Side-chain changes in an antibody Fv modelled against a DUF2283 domain-containing protein

The target was a DUF2283 domain-containing protein, with the sequence MRIKLDPESNALHIRFAERPIVESEEVTKGLILDFDDQGRVVGLEILNVSEQFSPEDLQSIQEERPSFNKQD

The starting Fv had the sequences VH: QVQLVESGGGLVKPGGSLRLSCAASGFTFSDYYMSWVRQAPGKGLEWVGRIKTKADSYTTDYAAPVKGRFTFSRDDSKNTLYLQMSSLKTEDTALYYCTTLDGIYDIFDDDSGYWGQGTLVTVSS VL: DIQMTQSPSSLSASVGDRVTITCRASQSVSMDLNWYQQKPGKAPKFLIYAAVLLQGGVPSRFRGSGSGTDFTLTISSLQPEDFATYYCQQGRSRPSTFGQGTKVEIK

Predicted complex (target, then binder):
């Protein structure tokens, strides 16, 4: 799972699977689902992310990343 | 291991031209916006401009002091960013960095904000 | 253009001190505010992005806070390696702009 923050577009993109995106649908204002060629969800796009999330919410998301193999 | 290596700096007279290069490795260069940031001796950082990716038709943005005199380009097949400078002025004297600071951030992979070591441009009569 | 103003321009502090640096934007930059550390003779190092998120490899003693126009970088317990100049930078509007820098000196 990858979580990307695009500050210029004010958007957060969550990718659940690597399968190519074939179709996207805005299911409600500012919330877009991405689908593969079989209609399965592969991604989620959240627009106006600065209004949807507080700074603390973003920090909490970052703190959930695995304490991982730190690369140094 | 990510590397950004600038080259092409040197001494040039006012009104002259110079071409800087930035060689990139260790990441998928074609996916990143690339920027130039400069720093005059003993001074702070100044954004010079950026060039977007192929998906954005390589559009560019420039800071006002360099607009019309500097041109950014990139060759994604060579992983290289270029800065063509013309009509150089003494106030363009600076260490020029290439960087990915104008980018999309991957919150989990910490794969953002790469900087080169800089190449010095001196504009003096 | 969005002007970024840092305070203070310089400060002296001892190892172990809590250090606070502020950055004010002339208009809202939402959360699109970054912090950089630069040591003499070195390239800038990315510390904080999106006002509050730590770049990988950055010690947890660094913390960013704020949104809109007022932002703060805090070092909770200053270490000898934190002796550097710190810059804020907004990426909301083009041209992107930096604060004038804050030099942190060890007493």

All structures and changes in binding described here were predicted by computation, and none was measured.

The first variant combined H:S112F and L:M31K (H: and L: mark the heavy and light chains, numbered sequentially, and target residues have no prefix). H:Ser112 had no lasting contact with the target, while L:Met31 lay against Ser50 and Leu58. The modelled interaction became much weaker, and the starting design remained the baseline. No reliable pose emerged, so either the charge near Leu58 or the added bulk in CDR-H3 could have been responsible.

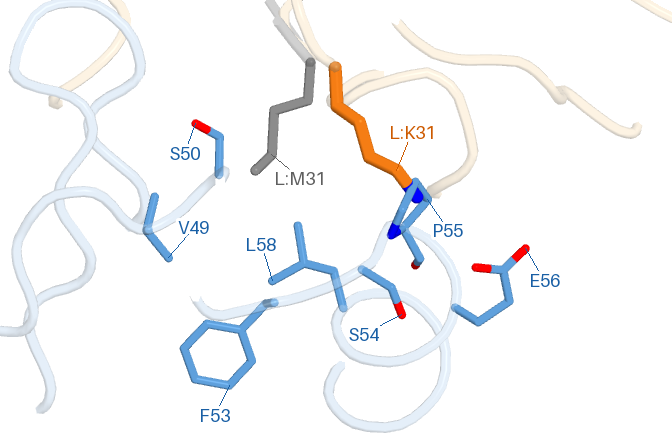
L:M31K laid onto the baseline pose near Ser50 and Leu58, with the old side chain gray, the new one orange and target residues blue. Only one of the repeated predictions is pictured each time, with dashes for its possible hydrogen bonds; some don't hold up in repeat predictions, and the text doesn't count them.

H:I104R replaced a CDR-H3 isoleucine that rested on Lys4 and Asp6. This change was predicted to be damaging and was discarded. The complex could not be placed with confidence, but a long cation beside Lys4 may be a poor substitute for a compact hydrophobic group, even with Asp6 nearby.

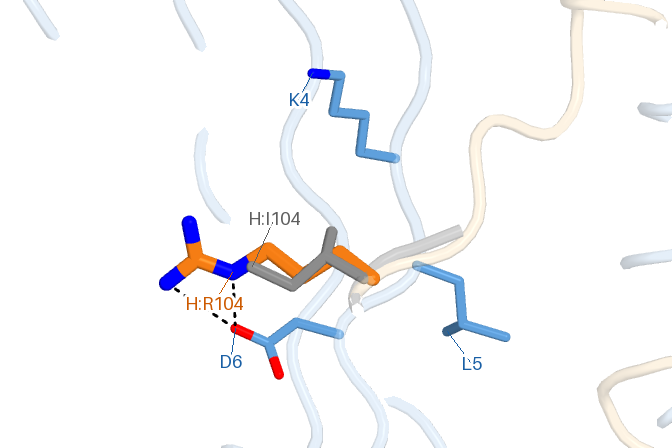
H:I104R beside Lys4, Leu5 and Asp6.

H:I104N was then combined with H:F108W and L:V52H. Besides the isoleucine, this replaced H:Phe108, which touched Ile3 and Arg65, and L:Val52, which touched Pro55 and Gln59. Predicted binding fell sharply, and all three changes were dropped. Without a dependable pose, lost hydrophobic contact could not be distinguished from crowding by the larger rings.

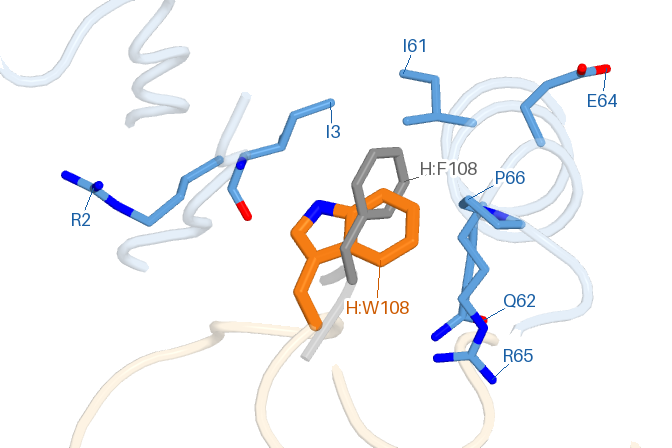
H:F108W laid onto the baseline pose near Ile3 and Arg65.

In CDR-L2, L:L53N and L:L54M altered adjacent leucines. The former packed against Leu58, Gln59 and Gln62, and the latter formed a backbone hydrogen bond with Gln62. The pair was predicted to be severely damaging and was not kept. The pose was uncertain, although a shorter, polar asparagine would plausibly cover Leu58 less well.

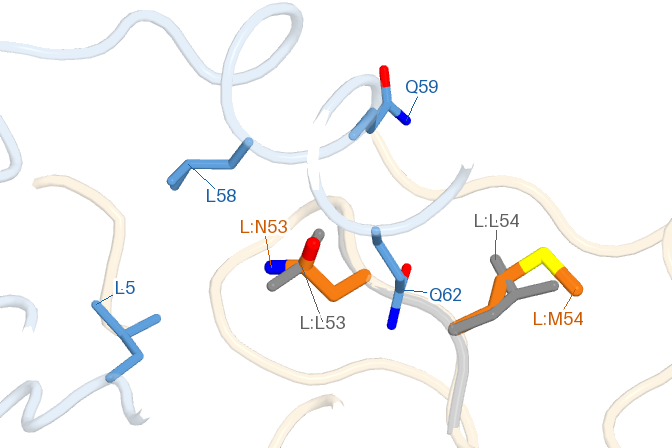
L:L53N and L:L54M laid onto the baseline pose near Leu58, Gln59 and Gln62.

Another variant carried H:R50H, H:I104V and H:Y105R. H:Arg50 formed a salt bridge with Glu8, H:Ile104 covered Lys4 and Asp6, and H:Tyr105 touched Pro7 while pairing its backbone with Leu5. The modelled interaction weakened, leaving the baseline unchanged. No trustworthy structure was obtained, but losing the cation at Glu8 or the ring at Pro7 could have contributed.

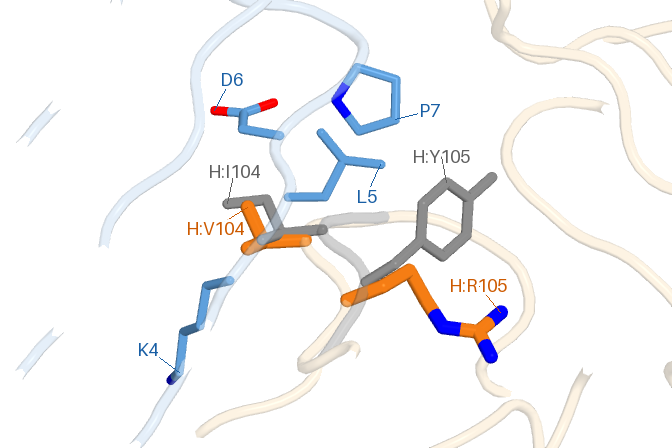
H:I104V and H:Y105R along the target segment from Lys4 to Pro7.

H:I107L, L:L54F and L:G91S were introduced together. H:Ile107 paired its backbone with Ile3 and contacted Ile3, Leu5 and Gln62; L:Leu54 had its backbone bond to Gln62, and L:Gly91 had no stable contact. The combination was predicted to be advantageous and became the baseline. H:Leu107 preserved the pairing and the packing on Ile3 and Leu5, with a backbone bond to Gln62. L:Phe54 kept its own bond and reached Phe68, L:Ser91 grazed Pro7, and L:Ser60 gained a hydrogen bond to Asp72. The aromatic contact may have helped, though no change was isolated.

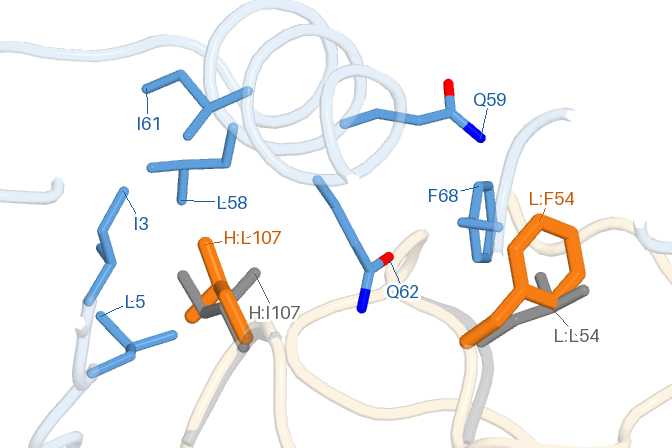
H:I107L and L:L54F among Ile3, Leu5, Gln62 and Phe68.

L:S30T and L:A50W followed. L:Ser30 was hydrogen-bonded to the target's Ser50, and L:Ala50 only brushed Leu5. The modelled interaction grew stronger, and both changes were carried forward. L:Trp50 spread across Leu5, Pro7, Asn10, Val49 and Ser50, whereas L:Thr30 gave up the hydrogen bond. H:Tyr105 gained packing on Leu5, while contacts elsewhere with Lys4, Leu58 and Gln62 lapsed. Coverage of a largely hydrophobic patch by the indole was the likeliest explanation, although the changes were not separated.

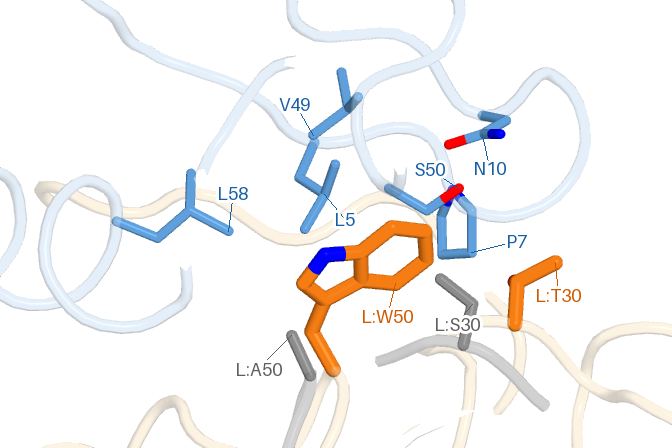
L:A50W and L:S30T near Leu5, Pro7, Asn10, Val49 and Ser50.

L:R92K exchanged a CDR-L3 arginine that was hydrogen-bonded to the backbone of Glu8. Predicted binding improved, and the lysine entered the baseline. It made no persistent contact with the target, so the contacts did not explain the gain.

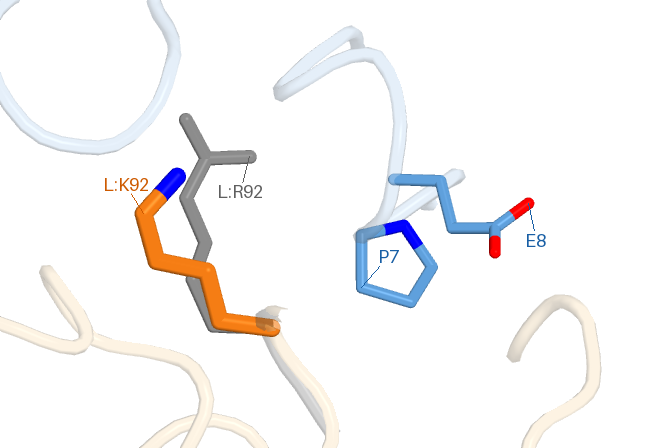
L:R92K near Pro7 and Glu8.

H:L107Q placed an amide where leucine packed on Ile3 and Leu5 and made backbone bonds to Ile3 and Arg65. The change was predicted to be highly damaging, and leucine was retained. The glutamine still paired with the Ile3 backbone, but its packing moved to Arg2. H:Phe108 shifted toward Leu5 and Leu12, and the salt bridge from H:Asp110 to Arg65 was lost. Since both isoleucine and leucine had served here, the site appeared to need an aliphatic side chain as well as backbone pairing.

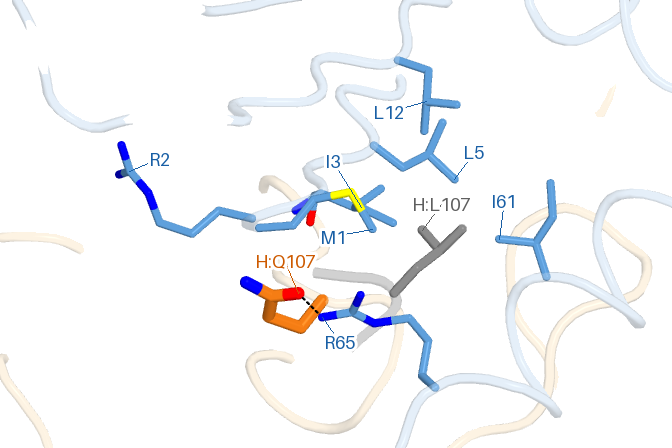
H:L107Q near Arg2, Ile3 and Leu5.

H:Y33F, H:R50D and L:G56K made up the next variant. H:Tyr33 lightly touched Glu8, H:Arg50 was salt-bridged to it, and L:Gly56 had no regular contact. A weaker modelled interaction resulted, so the baseline stood. H:Phe33 still skimmed Glu8 and L:Lys56 reached Phe68, but H:Asp50 made no lasting contact and the bridge from H:Asp110 to Arg65 disappeared. Reversing the charge opposite Glu8 probably contributed.

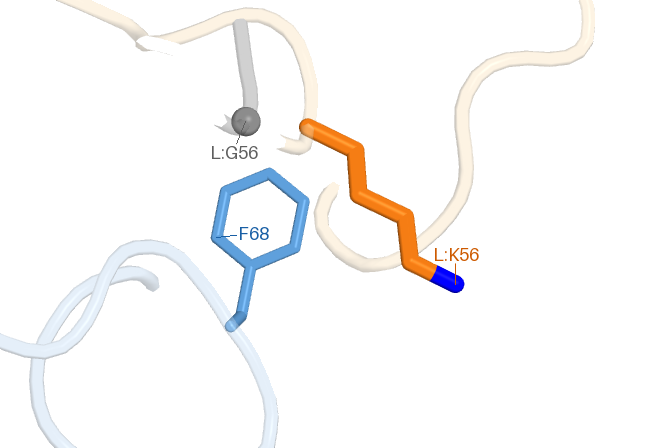
L:G56K beside Phe68.

H:I104V was paired with L:V52T. The isoleucine lay on Lys4 and Asp6, while L:Val52 touched Pro55 and had a backbone bond to Gln59. The pair was predicted to be damaging and was set aside. Both replacements kept these contacts, and the threonine also packed on Gln59, leaving no evident cause. Valine may have covered the strand less fully than isoleucine.

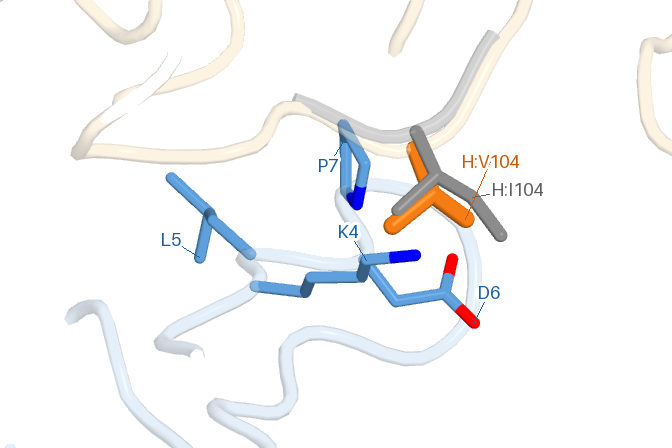
H:I104V against Lys4 and Asp6.

L:D32S shortened a CDR-L1 residue that was then only marginally in contact with Pro7. It was predicted to be tolerated, with essentially no change in binding, and was not adopted. The serine packed on Pro7 and hydrogen-bonded to its backbone, and L:Ser91 and L:Arg94 gained packing on Pro7 and Glu8, respectively. Loss of the salt bridge from H:Lys52 to Glu8 may have offset these gains.

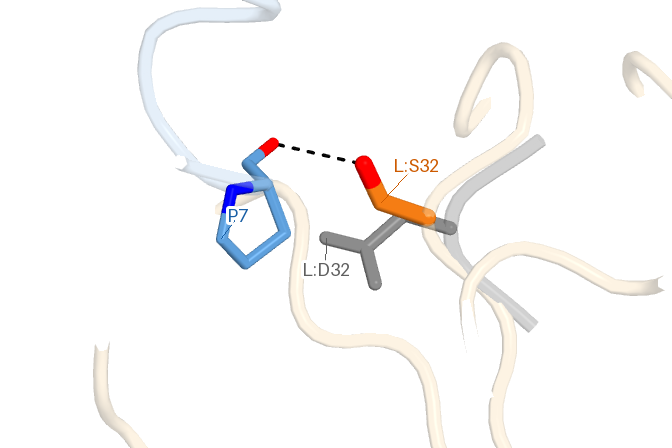
L:D32S beside Pro7.

H:F108Q, L:V52T and L:Q55D were then applied together. H:Phe108 lay against Ile3, Ile61 and Arg65, L:Val52 contacted Pro55 and Gln59, and L:Gln55 had no consistent partner. The modelled interaction strengthened, making this the new baseline. H:Gln108 packed on Arg2 and Ile3 and hydrogen-bonded to the Ile3 backbone. L:Thr52 kept the valine's contacts, and L:Asp55 just reached Arg65 and Gln71. H:Leu107 traded packing on Ile3 for Ile61, H:Asp106 regained Lys4, and H:Asp110 bonded to Ser67. The amide's bond to the strand and an acid near Arg65 could both have helped, but their shares were unresolved.

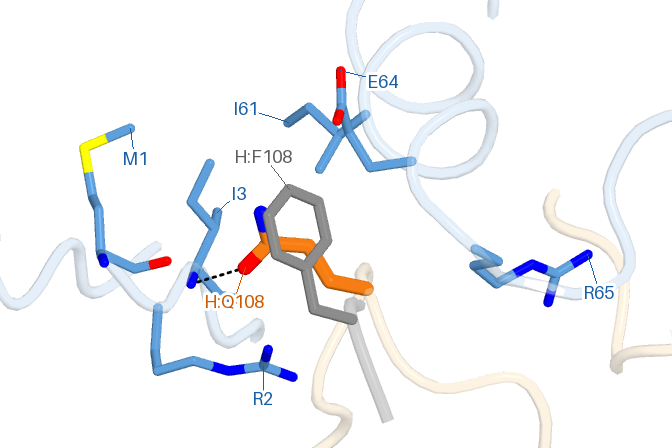
H:F108Q near Arg2, Ile3, Ile61 and Arg65.

L:T30S, L:F54L and L:D55Q restored three starting residues. L:Thr30 grazed Ser50, L:Phe54 made backbone bonds to Gln62 and Arg65, and L:Asp55 lightly touched Arg65 and Gln71. These reversions were predicted to be very damaging and were rejected. L:Ser30 still grazed Ser50, but L:Leu54 bonded only to Gln62 and L:Gln55 lost touch with the target. H:Asp110 also left Ser67, and H:Asp106 left Lys4. The two CDR-L2 residues may therefore have helped to hold the target loop around Arg65.

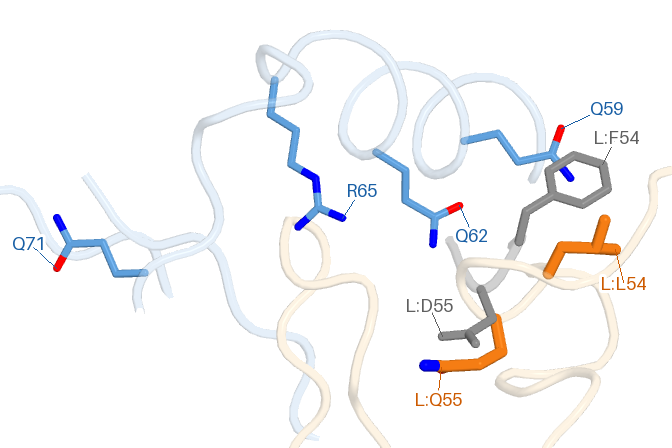
L:F54L and L:D55Q near Gln62, Arg65 and Gln71.

H:Q108F, L:T30S and L:W50A likewise restored starting residues. H:Gln108 engaged Arg2 and Ile3, L:Thr30 skimmed Ser50, and L:Trp50 covered the patch around Leu5 and Val49. The modelled interaction became far weaker, and the baseline was kept. The pose shifted, with H:Phe108 back on Ile3 and Arg65 and L:Ala50 scarcely reaching Leu5 and Pro55. H:Leu107 lost Leu5 and Ile61, and H:Asp110 lost its salt bridge. This was consistent with anchoring by the tryptophan and glutamine, without separating their roles.

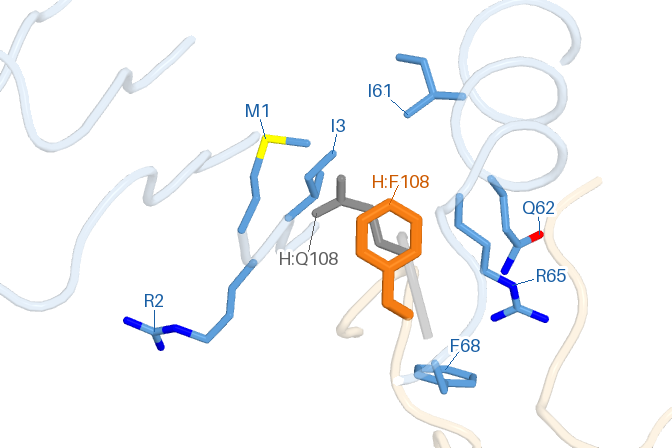
H:Q108F near Arg2, Ile3 and Arg65.

H:D106S was combined with L:F54L. H:Asp106 formed a salt bridge with Arg2 and packed on Lys4, while L:Phe54 had backbone bonds to Gln62 and Arg65. Predicted binding dropped steeply, and neither change was retained. H:Ser106 made only glancing contact with Ile3 and Lys4, and L:Leu54 again lacked the bond to Arg65. Removing an acid from between two basic residues and loosening the Arg65 loop were both plausible causes.

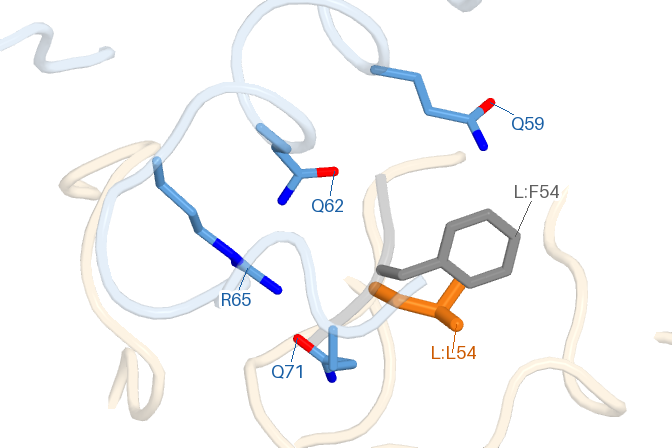
L:F54L near Gln62 and Arg65.

The best design was thus the baseline established by H:F108Q, L:V52T and L:Q55D, which also carried H:I107L, L:S30T, L:A50W, L:L54F, L:G91S and L:R92K. It had a confidently modelled interface and was predicted to bind far more strongly than the starting Fv. Its sequences were VH: QVQLVESGGGLVKPGGSLRLSCAASGFTFSDYYMSWVRQAPGKGLEWVGRIKTKADSYTTDYAAPVKGRFTFSRDDSKNTLYLQMSSLKTEDTALYYCTTLDGIYDLQDDDSGYWGQGTLVTVSS VL: DIQMTQSPSSLSASVGDRVTITCRASQSVTMDLNWYQQKPGKAPKFLIYWATLFDGGVPSRFRGSGSGTDFTLTISSLQPEDFATYYCQQSKSRPSTFGQGTKVEIK

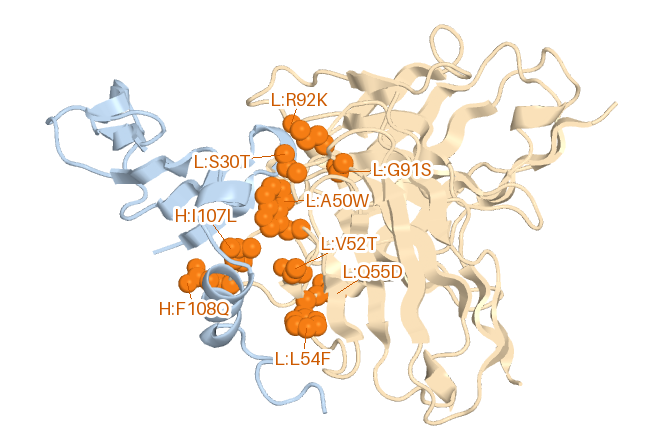
The final complex, with the target pale blue, the binder pale orange and side chains that differ from the start shown as orange spheres.

Overall, the predictions favored a CDR-H3 that paired its backbone with Ile3 and Leu5 through H:Leu107 and H:Tyr105, with aliphatic side chains at H:104 and H:107 and a hydrogen-bonding amide at H:108. In the light chain, they favored a large aromatic at L:50 over the Leu5 and Val49 patch, a hydrophobe at L:53 against Leu58, and phenylalanine at L:54, whose backbone bonds reached Gln62 and Arg65. The preferred charges complemented the target, with H:Arg50 and H:Lys52 facing Glu8, H:Asp106 facing Arg2, and H:Asp110 facing Arg65. The clearest changes to avoid were glutamine at H:107 and arginine at H:104, each predicted to be damaging alone. Removing the complementary charges or shrinking the aromatics at L:50 and L:54 was also disfavored, though that evidence came only from combined changes.